Biochemist: How does an antibody grip a site that mixes charged arginines and aromatic rings with small residues offering little beyond their backbone? That is the problem posed by a peptidoglycan binding-like domain-containing protein from Calditerricola satsumensis.

The target sequence is: MVIDGPLFGYAGVEYRKLVRGDRGSLVVLVQNRLRAAGYYKGSCHGVFDGATEYAVKRFQRAWGLPVTGLIGWQDYVALGLIE

The starting antibody Fv is: VH: EVQLVESGGGLVQPGRSLRLSCAASGFTFSSYDMHWVRQVPGKGLEWVSGINKNGSLTGYVKSVKGRFTISRDNAKNSLYLQMNSLRAEDTALYYCVKENHDDDGGNYFDSWGQGTLVTVSS VL: DIQMTQSPSTLSASVGDRVTITCRASQSIEDFLAWYQQKPGKAPKFLIYKASKLYRGTPSRFSGSGDGTEFSLTISSLQPDDFATYYCLENYEMPRTFGQGTKVEIK

A model of the two together, with the target as the first chain:
């Protein structure tokens, strides 16, 4: 099953696939987790920009995940946002 | 002061198992990715396995994948390496290693234990 | 997997010499390279990360350079404390890979 499709809920929060160009609080959460793990350097402004995409790819490559630059279900699990 | 103390090494026959432990102190263990790195006496370093801070991601060098399992218990400040189906080439000093990062995006192994020796021999 | 190749394997030098150790990656690793120093019977000591950034406490005579596939560690004026084995490590992808080491020994 493809886990980076439309919305999915976890612990009262709606999670969805995030791609470059997306905005909002999920992007802020991802940016904060990537920064805490050492992959993202910028402010956590909630815009999935080129720096955010680069950081996602760094994270994915370092841990042997598919290097997509997107945030899907397994990326949310890996960042500790869902279980 | 950061301390990493490995234990569980020893002499074993090929095909047998060992479980290595690493007791961590002096830092917030659950905030850091952890690794095992090994070194054959008199030879170079080899990264063996890594585990991220919450345990959701693990990685292994090809020669041990399927035989070794890294795990951590953040409540006990402990890192583990279960080594099954041991081979002579697994003979090495095994280091417990803490990984850190800097705000400028660099990652590095900043603290190493003294190592525990594993000898696999008939 | 990335292959990391160091050269030379052994380097003989005198106190005061400028020495350079190289490390080549089999594919681009951008600047995600670290350098470690190891003395016999001791765990490795961290020196440089991100190809060129000195870790706190690393003497300023150490410098690193490079990106992509070619990297170097330079000691501008070798001191007695610098006789050791040096390893590069790529932090670019899983699995992490060390170079085979360069032993710097007294001439």
């Amino acid at each position: 099953m493809v886990i980076d499709g439309p919305l999915f809920g976890y612990a009262g929060v709606e999670y969805r696939k995030l791609v470059r160009g997306d905005r909002g609080s999920l992007v802020v959460l991802v940016q904060n987790r990537l920064r805490a793990a050492g992959y993202y350097k910028g402010s956590c402004h909630g815009v999935f920009d080129g720096a955010t995409e680069y950081a996602v790819k760094r994270f994915q490559r370092a841990w042997g995940l598919p290097v997509t630059g997107l945030i899907g279900w397994q990326d949310y699990v890996a960042l500790g946002l869902i279980e | 002061e950061v301390q990493l103390v490995e234990s569980g090494g020893g002499l074993v026959q090929p095909g047998r198992s060992l479980r290595l432990s690493c007791a961590a102190s002096g830092f917030t263990f659950s905030s850091y990715d952890m690794h095992w790195v090994r070194q054959v006496p008199g030879k170079g370093l080899e990264w063996v396995s890594g585990i991220n801070k919450n345990g959701s991601l693990t990685g292994y060098v090809k020669s041990v994948k399927g035989r070794f399992t890294i795990s951590r218990d953040n409540a006990k400040n402990s890192l583990y390496l279960q080594m099954n189906s041991l081979r002579a080439e697994d003979t090495a000093l095994y280091y417990c290693v803490k990984e850190n990062h800097d705000d400028d995006g660099g990652n590095y192994f900043d603290s190493w234990g003294q190592g525990t020796l594993v000898t696999v021999s008939s | 997997d990335i292959q990391m190749t160091q050269s030379p394997s052994t380097l003989s030098a005198s106190v005061g010499d400028r020495v350079t150790i190289t490390c080549r990656a089999s594919q681009s690793i951008e600047d995600f390279l670290a350098w470690y120093q190891q003395k016999p019977g001791k765990a490795p000591k961290f020196l440089i990360y991100k190809a060129s950034k000195l870790y706190r406490g690393t003497p300023s005579r150490f410098s690193g350079s490079g990106d992509g596939t070619e990297f170097s560690l330079t000691i501008s004026s070798l001191q007695p404390d610098d006789f050791a084995t040096y390893y590069c490590l790529e932090n670019y992808e899983m699995p992490r890979t060390f170079g085979q080491g360069t032993k710097v020994e007294i001439k």

Structural biologist: Every structure and binding effect here is a computed judgement of a predicted interface, not a measurement. HC and LC mark the binder's heavy and light chains, each numbered sequentially, and residues without either label are the target's. Initially, the HC loops meet target Trp63, Ala78, Arg58 and the stretch from Ala36 to Gly38, while the LC loops lie along the helix from Tyr54 to Trp63.

Biochemist: Say we change LC methionine 94 to leucine, in CDR-L3. Gain, loss, or no real change?

Structural biologist: A predicted loss. Methionine rests against target Ala62 and Trp63, with a hydrogen bond between its backbone and that of Arg61. Leucine keeps only the Trp63 contact, so its branched shape may push the backbone out of position.

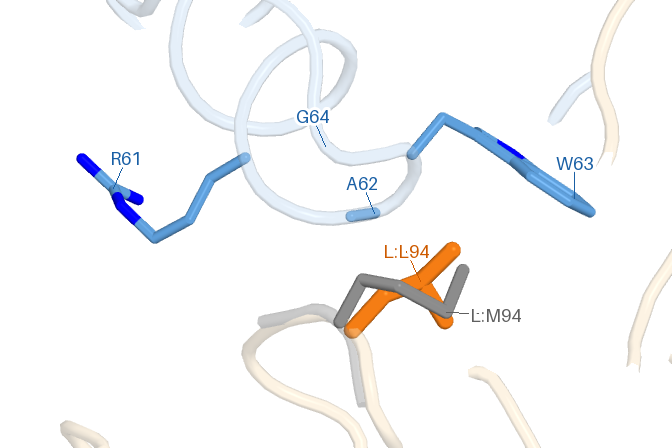
LC methionine 94 to leucine, with the old side chain gray, the new one orange and target Arg61 to Gly64 blue. Dashes in these pictures mark polar contacts in a single prediction; the text follows the consensus of the predictions, so the two can differ.

Biochemist: Predict the consequence of LC phenylalanine 32 to glycine, in CDR-L1, together with LC methionine 94 to glutamate.

Structural biologist: Probably weaker engagement. Glycine gives up the ring's contact with target Arg58, and HC Gly105 loses its hydrogen bond to that arginine, although LC Glu30 gains a salt bridge to it. LC Glu94 keeps the Arg61 backbone bond and adds one to Gly64. LC Lys50 also comes near the like-charged target Lys41. Neither replacement can be blamed alone.

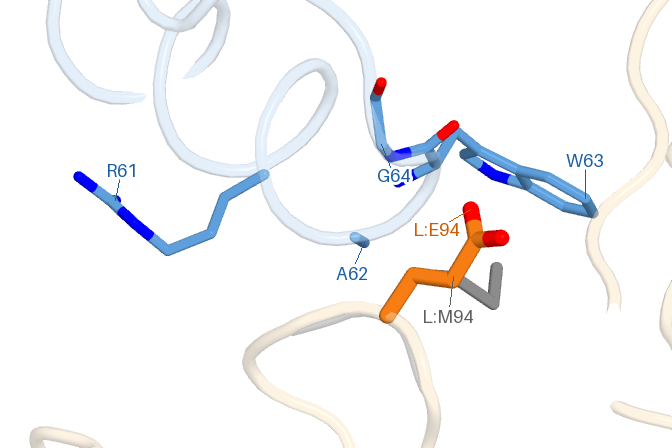
LC methionine 94 to glutamate, beside target Arg61, Ala62, Trp63 and Gly64.

Biochemist: In the model, does HC histidine 101 to tyrosine tighten or loosen the complex?

Structural biologist: It loosens the modelled complex. This CDR-H3 histidine hydrogen-bonds to the backbone of target Ala36 and touches Ala37 and Gly38. Tyrosine trades that bond for contact with Tyr39, while CDR-H2 exchanges a bond to Ala78 for one to Val77. Perhaps the hydroxyl is poorly accommodated, but the contacts leave the cause open.

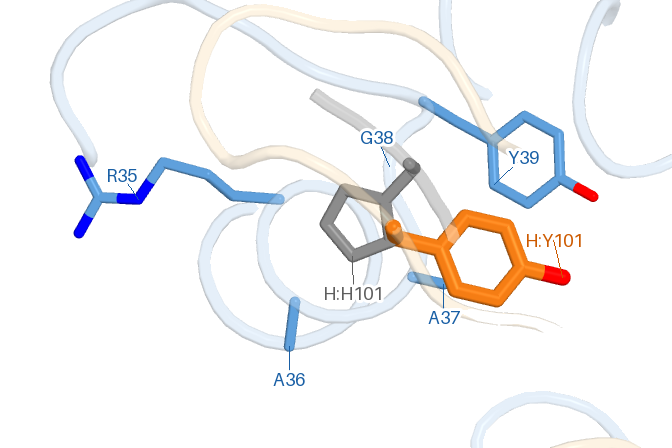
HC histidine 101 to tyrosine, beside target Arg35 to Tyr39.

Biochemist: Would swapping the parent sequence for a candidate with LC glutamate 30 to methionine improve our hit?

Structural biologist: No, a large predicted setback. Both side chains reach from CDR-L1 to lie against target Tyr54, but only glutamate hydrogen-bonds to it. The bond from HC Gly105 to Arg58 also disappears. I infer that this spot, near the target's arginines, suits a negatively charged hydrogen-bond acceptor.

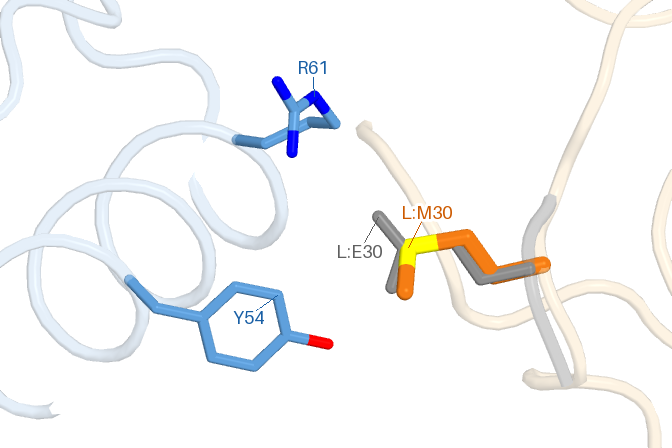
LC glutamate 30 to methionine, with target Tyr54 and Arg61.

Biochemist: After LC tyrosine 92 to isoleucine, how well does it bind?

Structural biologist: About as well as before, by prediction. Isoleucine preserves this CDR-L3 position's contact with target Arg61. Nearby changes may cancel out: LC Glu93 gains a salt bridge to Arg61 and HC Asp104 a backbone bond to Lys41, but LC Lys50 approaches that lysine and HC Ser56 loses its bond to Ala78. The parent sequence stays.

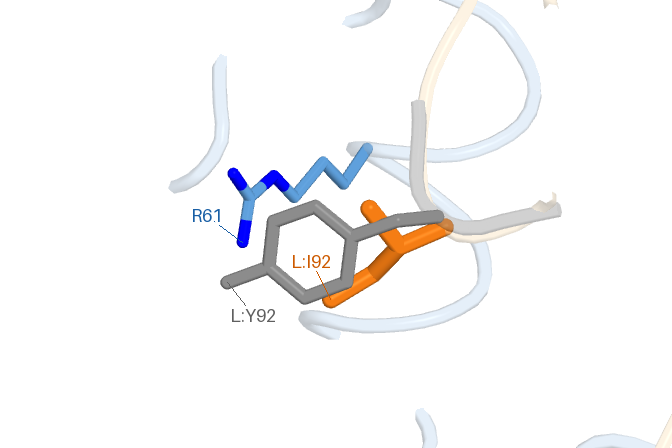
LC tyrosine 92 to isoleucine, beside target Arg61.

Biochemist: Would ordering LC phenylalanine 32 to glutamate give me a better binder?

Structural biologist: No, the prediction is an equivalent one, so phenylalanine stays. A salt bridge to target Arg58 replaces the ring's contact, and the LC Tyr92 backbone gains a bond to Arg61. Arginine offers both a flat surface and a positive charge, which may be why either partner serves.

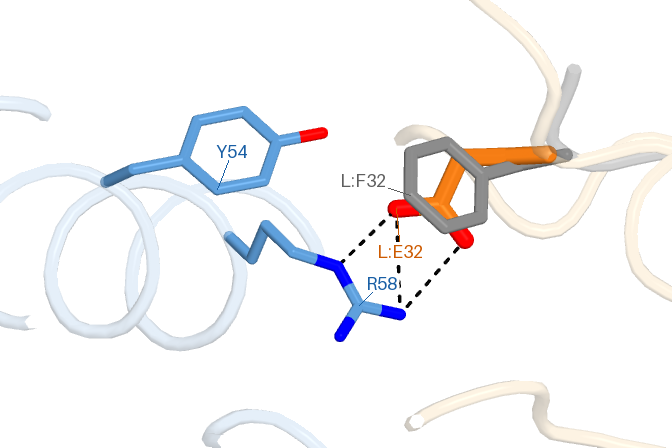
LC phenylalanine 32 to glutamate, with target Tyr54 and Arg58.

Biochemist: Suppose we engineer in HC histidine 101 to leucine. Gain, loss, or no real change?

Structural biologist: A computed loss. Leucine touches only target Gly38, giving up both the Ala36 hydrogen bond and the Ala37 contact without gaining anything. A branched aliphatic side chain may cover this stretch less well than histidine's flat ring.

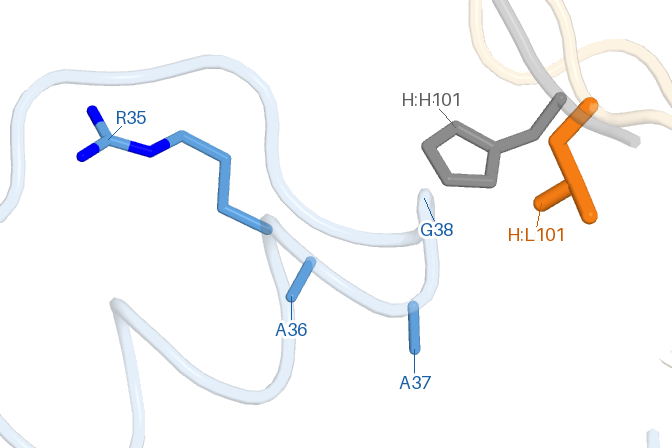
HC histidine 101 to leucine, beside target Arg35 to Gly38.

Biochemist: What does HC histidine 101 to phenylalanine do for target engagement?

Structural biologist: Stronger engagement is predicted, and this becomes the parent sequence. The ring settles against target Gly38 and Tyr39. Histidine's contacts with Ala36 and Ala37 go, as do those of HC Asp33 with Trp63 and HC Ser56 with Ala78, so contacts alone do not explain the gain. Given tyrosine and leucine, I infer a preference for a flat, nonpolar ring without a hydroxyl.

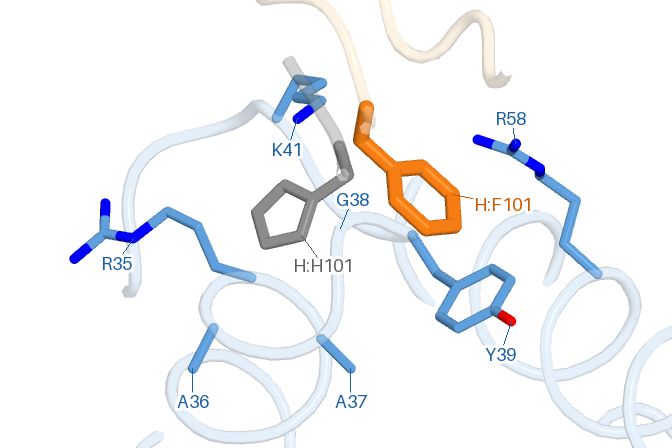
HC histidine 101 to phenylalanine, with target Arg35 to Tyr39, Lys41 and Arg58.

Biochemist: Does HC lysine 53 to glutamate, in CDR-H2, tighten or loosen that complex?

Structural biologist: It loosens the modelled complex greatly. Lysine lies against target Ala37, whereas glutamate cannot be placed reliably. Reversing the charge may be unfavorable near the backbone carbonyls at the end of that helix, but there is no dependable geometry to confirm it.

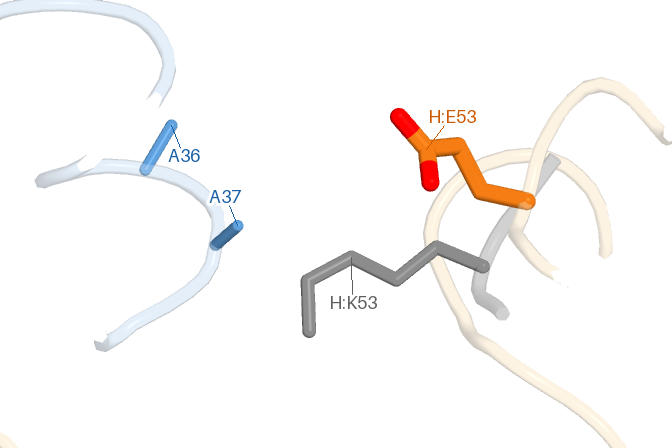
HC lysine 53 to glutamate, with target Ala36 and Ala37.

Biochemist: Would moving to the candidate with HC asparagine 107 to histidine improve our hit?

Structural biologist: Yes, a predicted improvement, and it is carried forward. Asparagine only grazes target Arg58. Histidine hydrogen-bonds to the Gly38 backbone and lies against Gly38 and Tyr39, while its CDR-H3 neighbor HC Phe101 shifts from Tyr39 to Ala37. HC Asp33 and HC Ser56 recover their lost contacts too. A polar ring seems suited to covering this loop while bonding to its backbone.

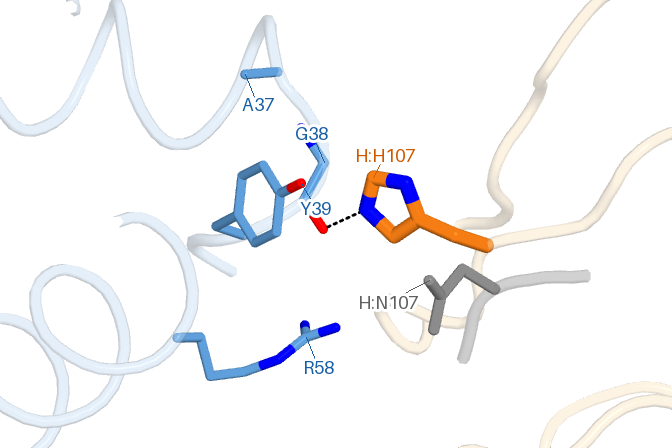
HC asparagine 107 to histidine, with target Ala37, Gly38, Tyr39 and Arg58.

Biochemist: How well does it bind after HC aspartate 104 to asparagine plus LC tyrosine 92 to phenylalanine?

Structural biologist: It is expected to bind about as well, and neither is kept. In CDR-H3, aspartate and asparagine alike scarcely reach target Lys41. LC Phe92 still leans on Arg61, losing tyrosine's hydrogen bond there but bonding to Arg58 through its backbone. In this pairing, the charge and the hydroxyl both look dispensable.

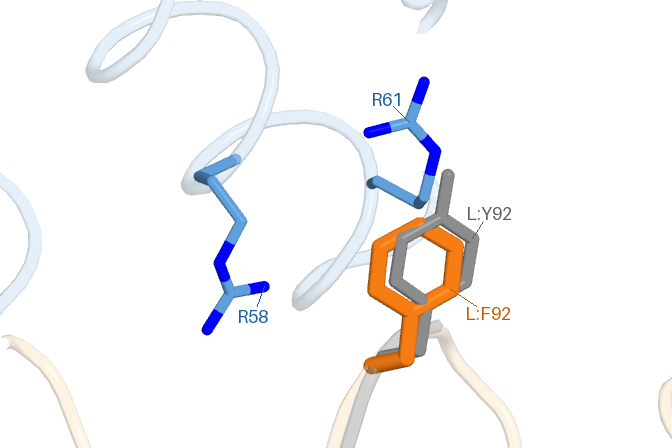
LC tyrosine 92 to phenylalanine, with target Arg58 and Arg61.

Biochemist: Would I get a better binder by ordering HC asparagine 54 to phenylalanine with LC tyrosine 92 to asparagine?

Structural biologist: No, an equivalent one in the model, so the parent sequence stands. HC Phe54 covers target Leu79 and Gly80, where asparagine hardly made contact, and its CDR-H2 neighbors gain bonds to the Val77 and Ala78 backbones. LC Asn92, however, largely lets go of Arg61, and HC Gly105 loses its Arg58 bond. A gain on one side may offset a loss on the other.

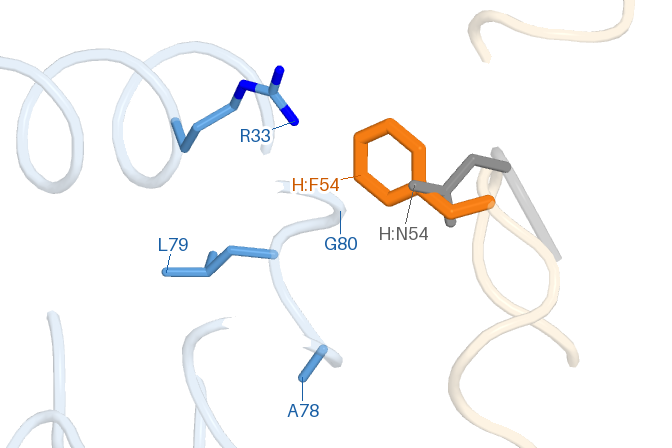
HC asparagine 54 to phenylalanine, with target Arg33, Ala78, Leu79 and Gly80.

Biochemist: Say we combine HC leucine 57 to alanine with LC methionine 94 to serine. Gain, loss, or no real change?

Structural biologist: A predicted gain, and both enter the parent sequence. HC Ala57, in CDR-H2, loses target Phe59 but keeps Trp63 and Ala78. LC Ser94 loses Ala62 and Gly64 but keeps Trp63 and the Arg61 backbone bond. HC Asn52 and HC Ser56 gain bonds to the backbones of Ala78 and Gly80, respectively. Smaller side chains may let the loops settle closer, though I cannot divide the credit.

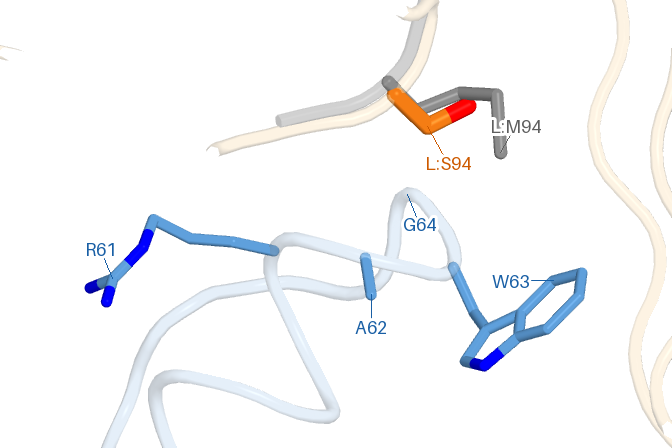
LC methionine 94 to serine, beside target Arg61 to Gly64.

Biochemist: Predict the consequence of HC aspartate 33 to leucine, in CDR-H1.

Structural biologist: Much weaker engagement is expected. Aspartate now only brushes target Trp63, while leucine presses against it, so the added contact does not explain the result. Aspartate might support the surrounding loops, or leucine might crowd them.

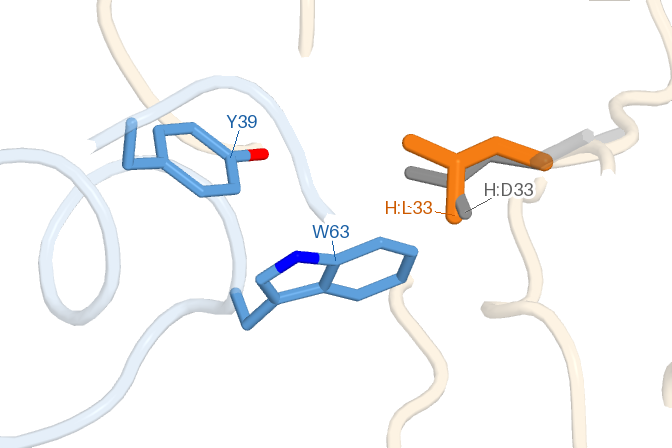
HC aspartate 33 to leucine, with target Tyr39 and Trp63.

Biochemist: Does HC lysine 53 to tyrosine tighten or loosen the complex?

Structural biologist: Neither; the modelled complex is about as tight, and lysine stays. In this parent sequence, lysine hydrogen-bonds to the backbone of target Ala36. Tyrosine instead rests on Ala36 and Ala37, and HC Asn54 gains a bond to the Leu79 backbone, apparently an even trade.

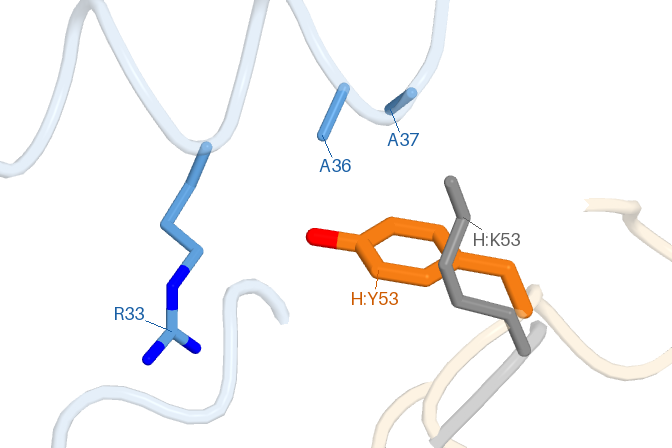
HC lysine 53 to tyrosine, with target Arg33, Ala36 and Ala37.

Biochemist: Would swapping in HC serine 56 to arginine improve our hit?

Structural biologist: No, it is predicted to be a lateral change and is not kept. Serine bonds to the backbones of target Ala78 and Gly80. The longer arginine lies along Val77 and Ala78 and bonds to the Ile82 backbone, while HC Asn54 picks up bonds to Ala78 and Leu79. The hydrogen bonding seems redistributed without net benefit.

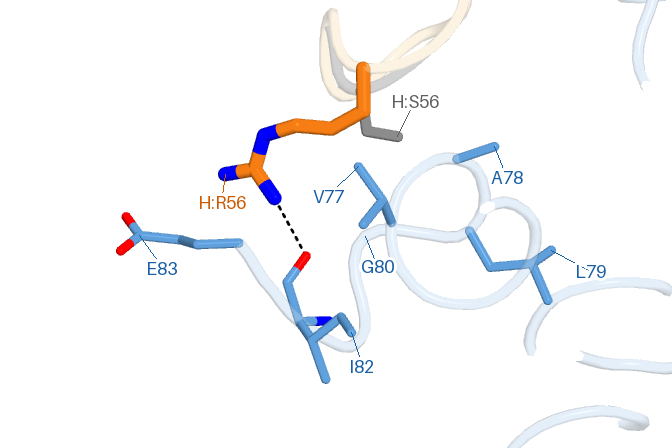
HC serine 56 to arginine, with target Val77 to Gly80, Ile82 and Glu83.

Biochemist: Which candidate comes out best overall?

Structural biologist: The one combining HC leucine 57 to alanine, HC histidine 101 to phenylalanine, HC asparagine 107 to histidine and LC methionine 94 to serine. It is predicted to bind far better than the start, with a confidently modelled interface.

Its sequence is: VH: EVQLVESGGGLVQPGRSLRLSCAASGFTFSSYDMHWVRQVPGKGLEWVSGINKNGSATGYVKSVKGRFTISRDNAKNSLYLQMNSLRAEDTALYYCVKENFDDDGGHYFDSWGQGTLVTVSS VL: DIQMTQSPSTLSASVGDRVTITCRASQSIEDFLAWYQQKPGKAPKFLIYKASKLYRGTPSRFSGSGDGTEFSLTISSLQPDDFATYYCLENYESPRTFGQGTKVEIK

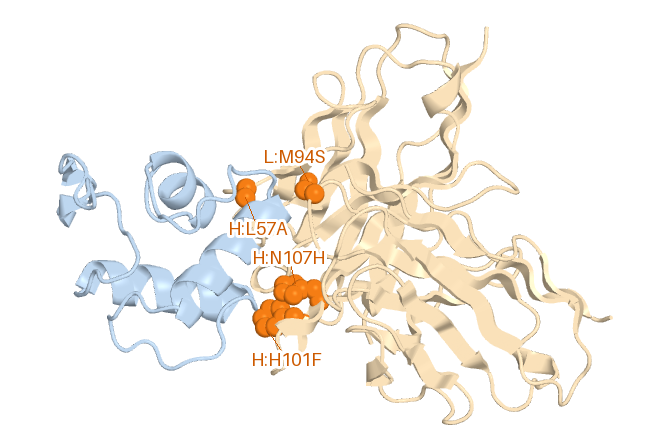
The whole final complex, with the target pale blue, the binder pale orange and side chains that differ from the start as orange spheres.

Biochemist: So what does this target want from a binder?

Structural biologist: The predictions favor rings over target Ala37 to Tyr39: nonpolar phenylalanine at HC 101 and hydrogen-bonding histidine at HC 107. Around Trp63 they favor small residues at HC 57 and LC 94, judged only as a pair, with HC Asn52 and HC Ser56 bonding to the target's backbone at Ala78 and Gly80.

Along the helix, they favor LC Glu30 as an acceptor for Tyr54, a ring or carboxylate at LC 32 for Arg58, and backbone bonds from HC Gly105 to Arg58 and LC Ser94 to Arg61. LC 92 appears tolerant, and HC 53 accepts lysine or tyrosine.

They weigh most heavily against methionine at LC 30, glutamate at HC 53 and leucine at HC 33, and also disfavor leucine at LC 94 and tyrosine or leucine at HC 101. Extra hydrophobic contact alone is no guarantee of better predicted binding here.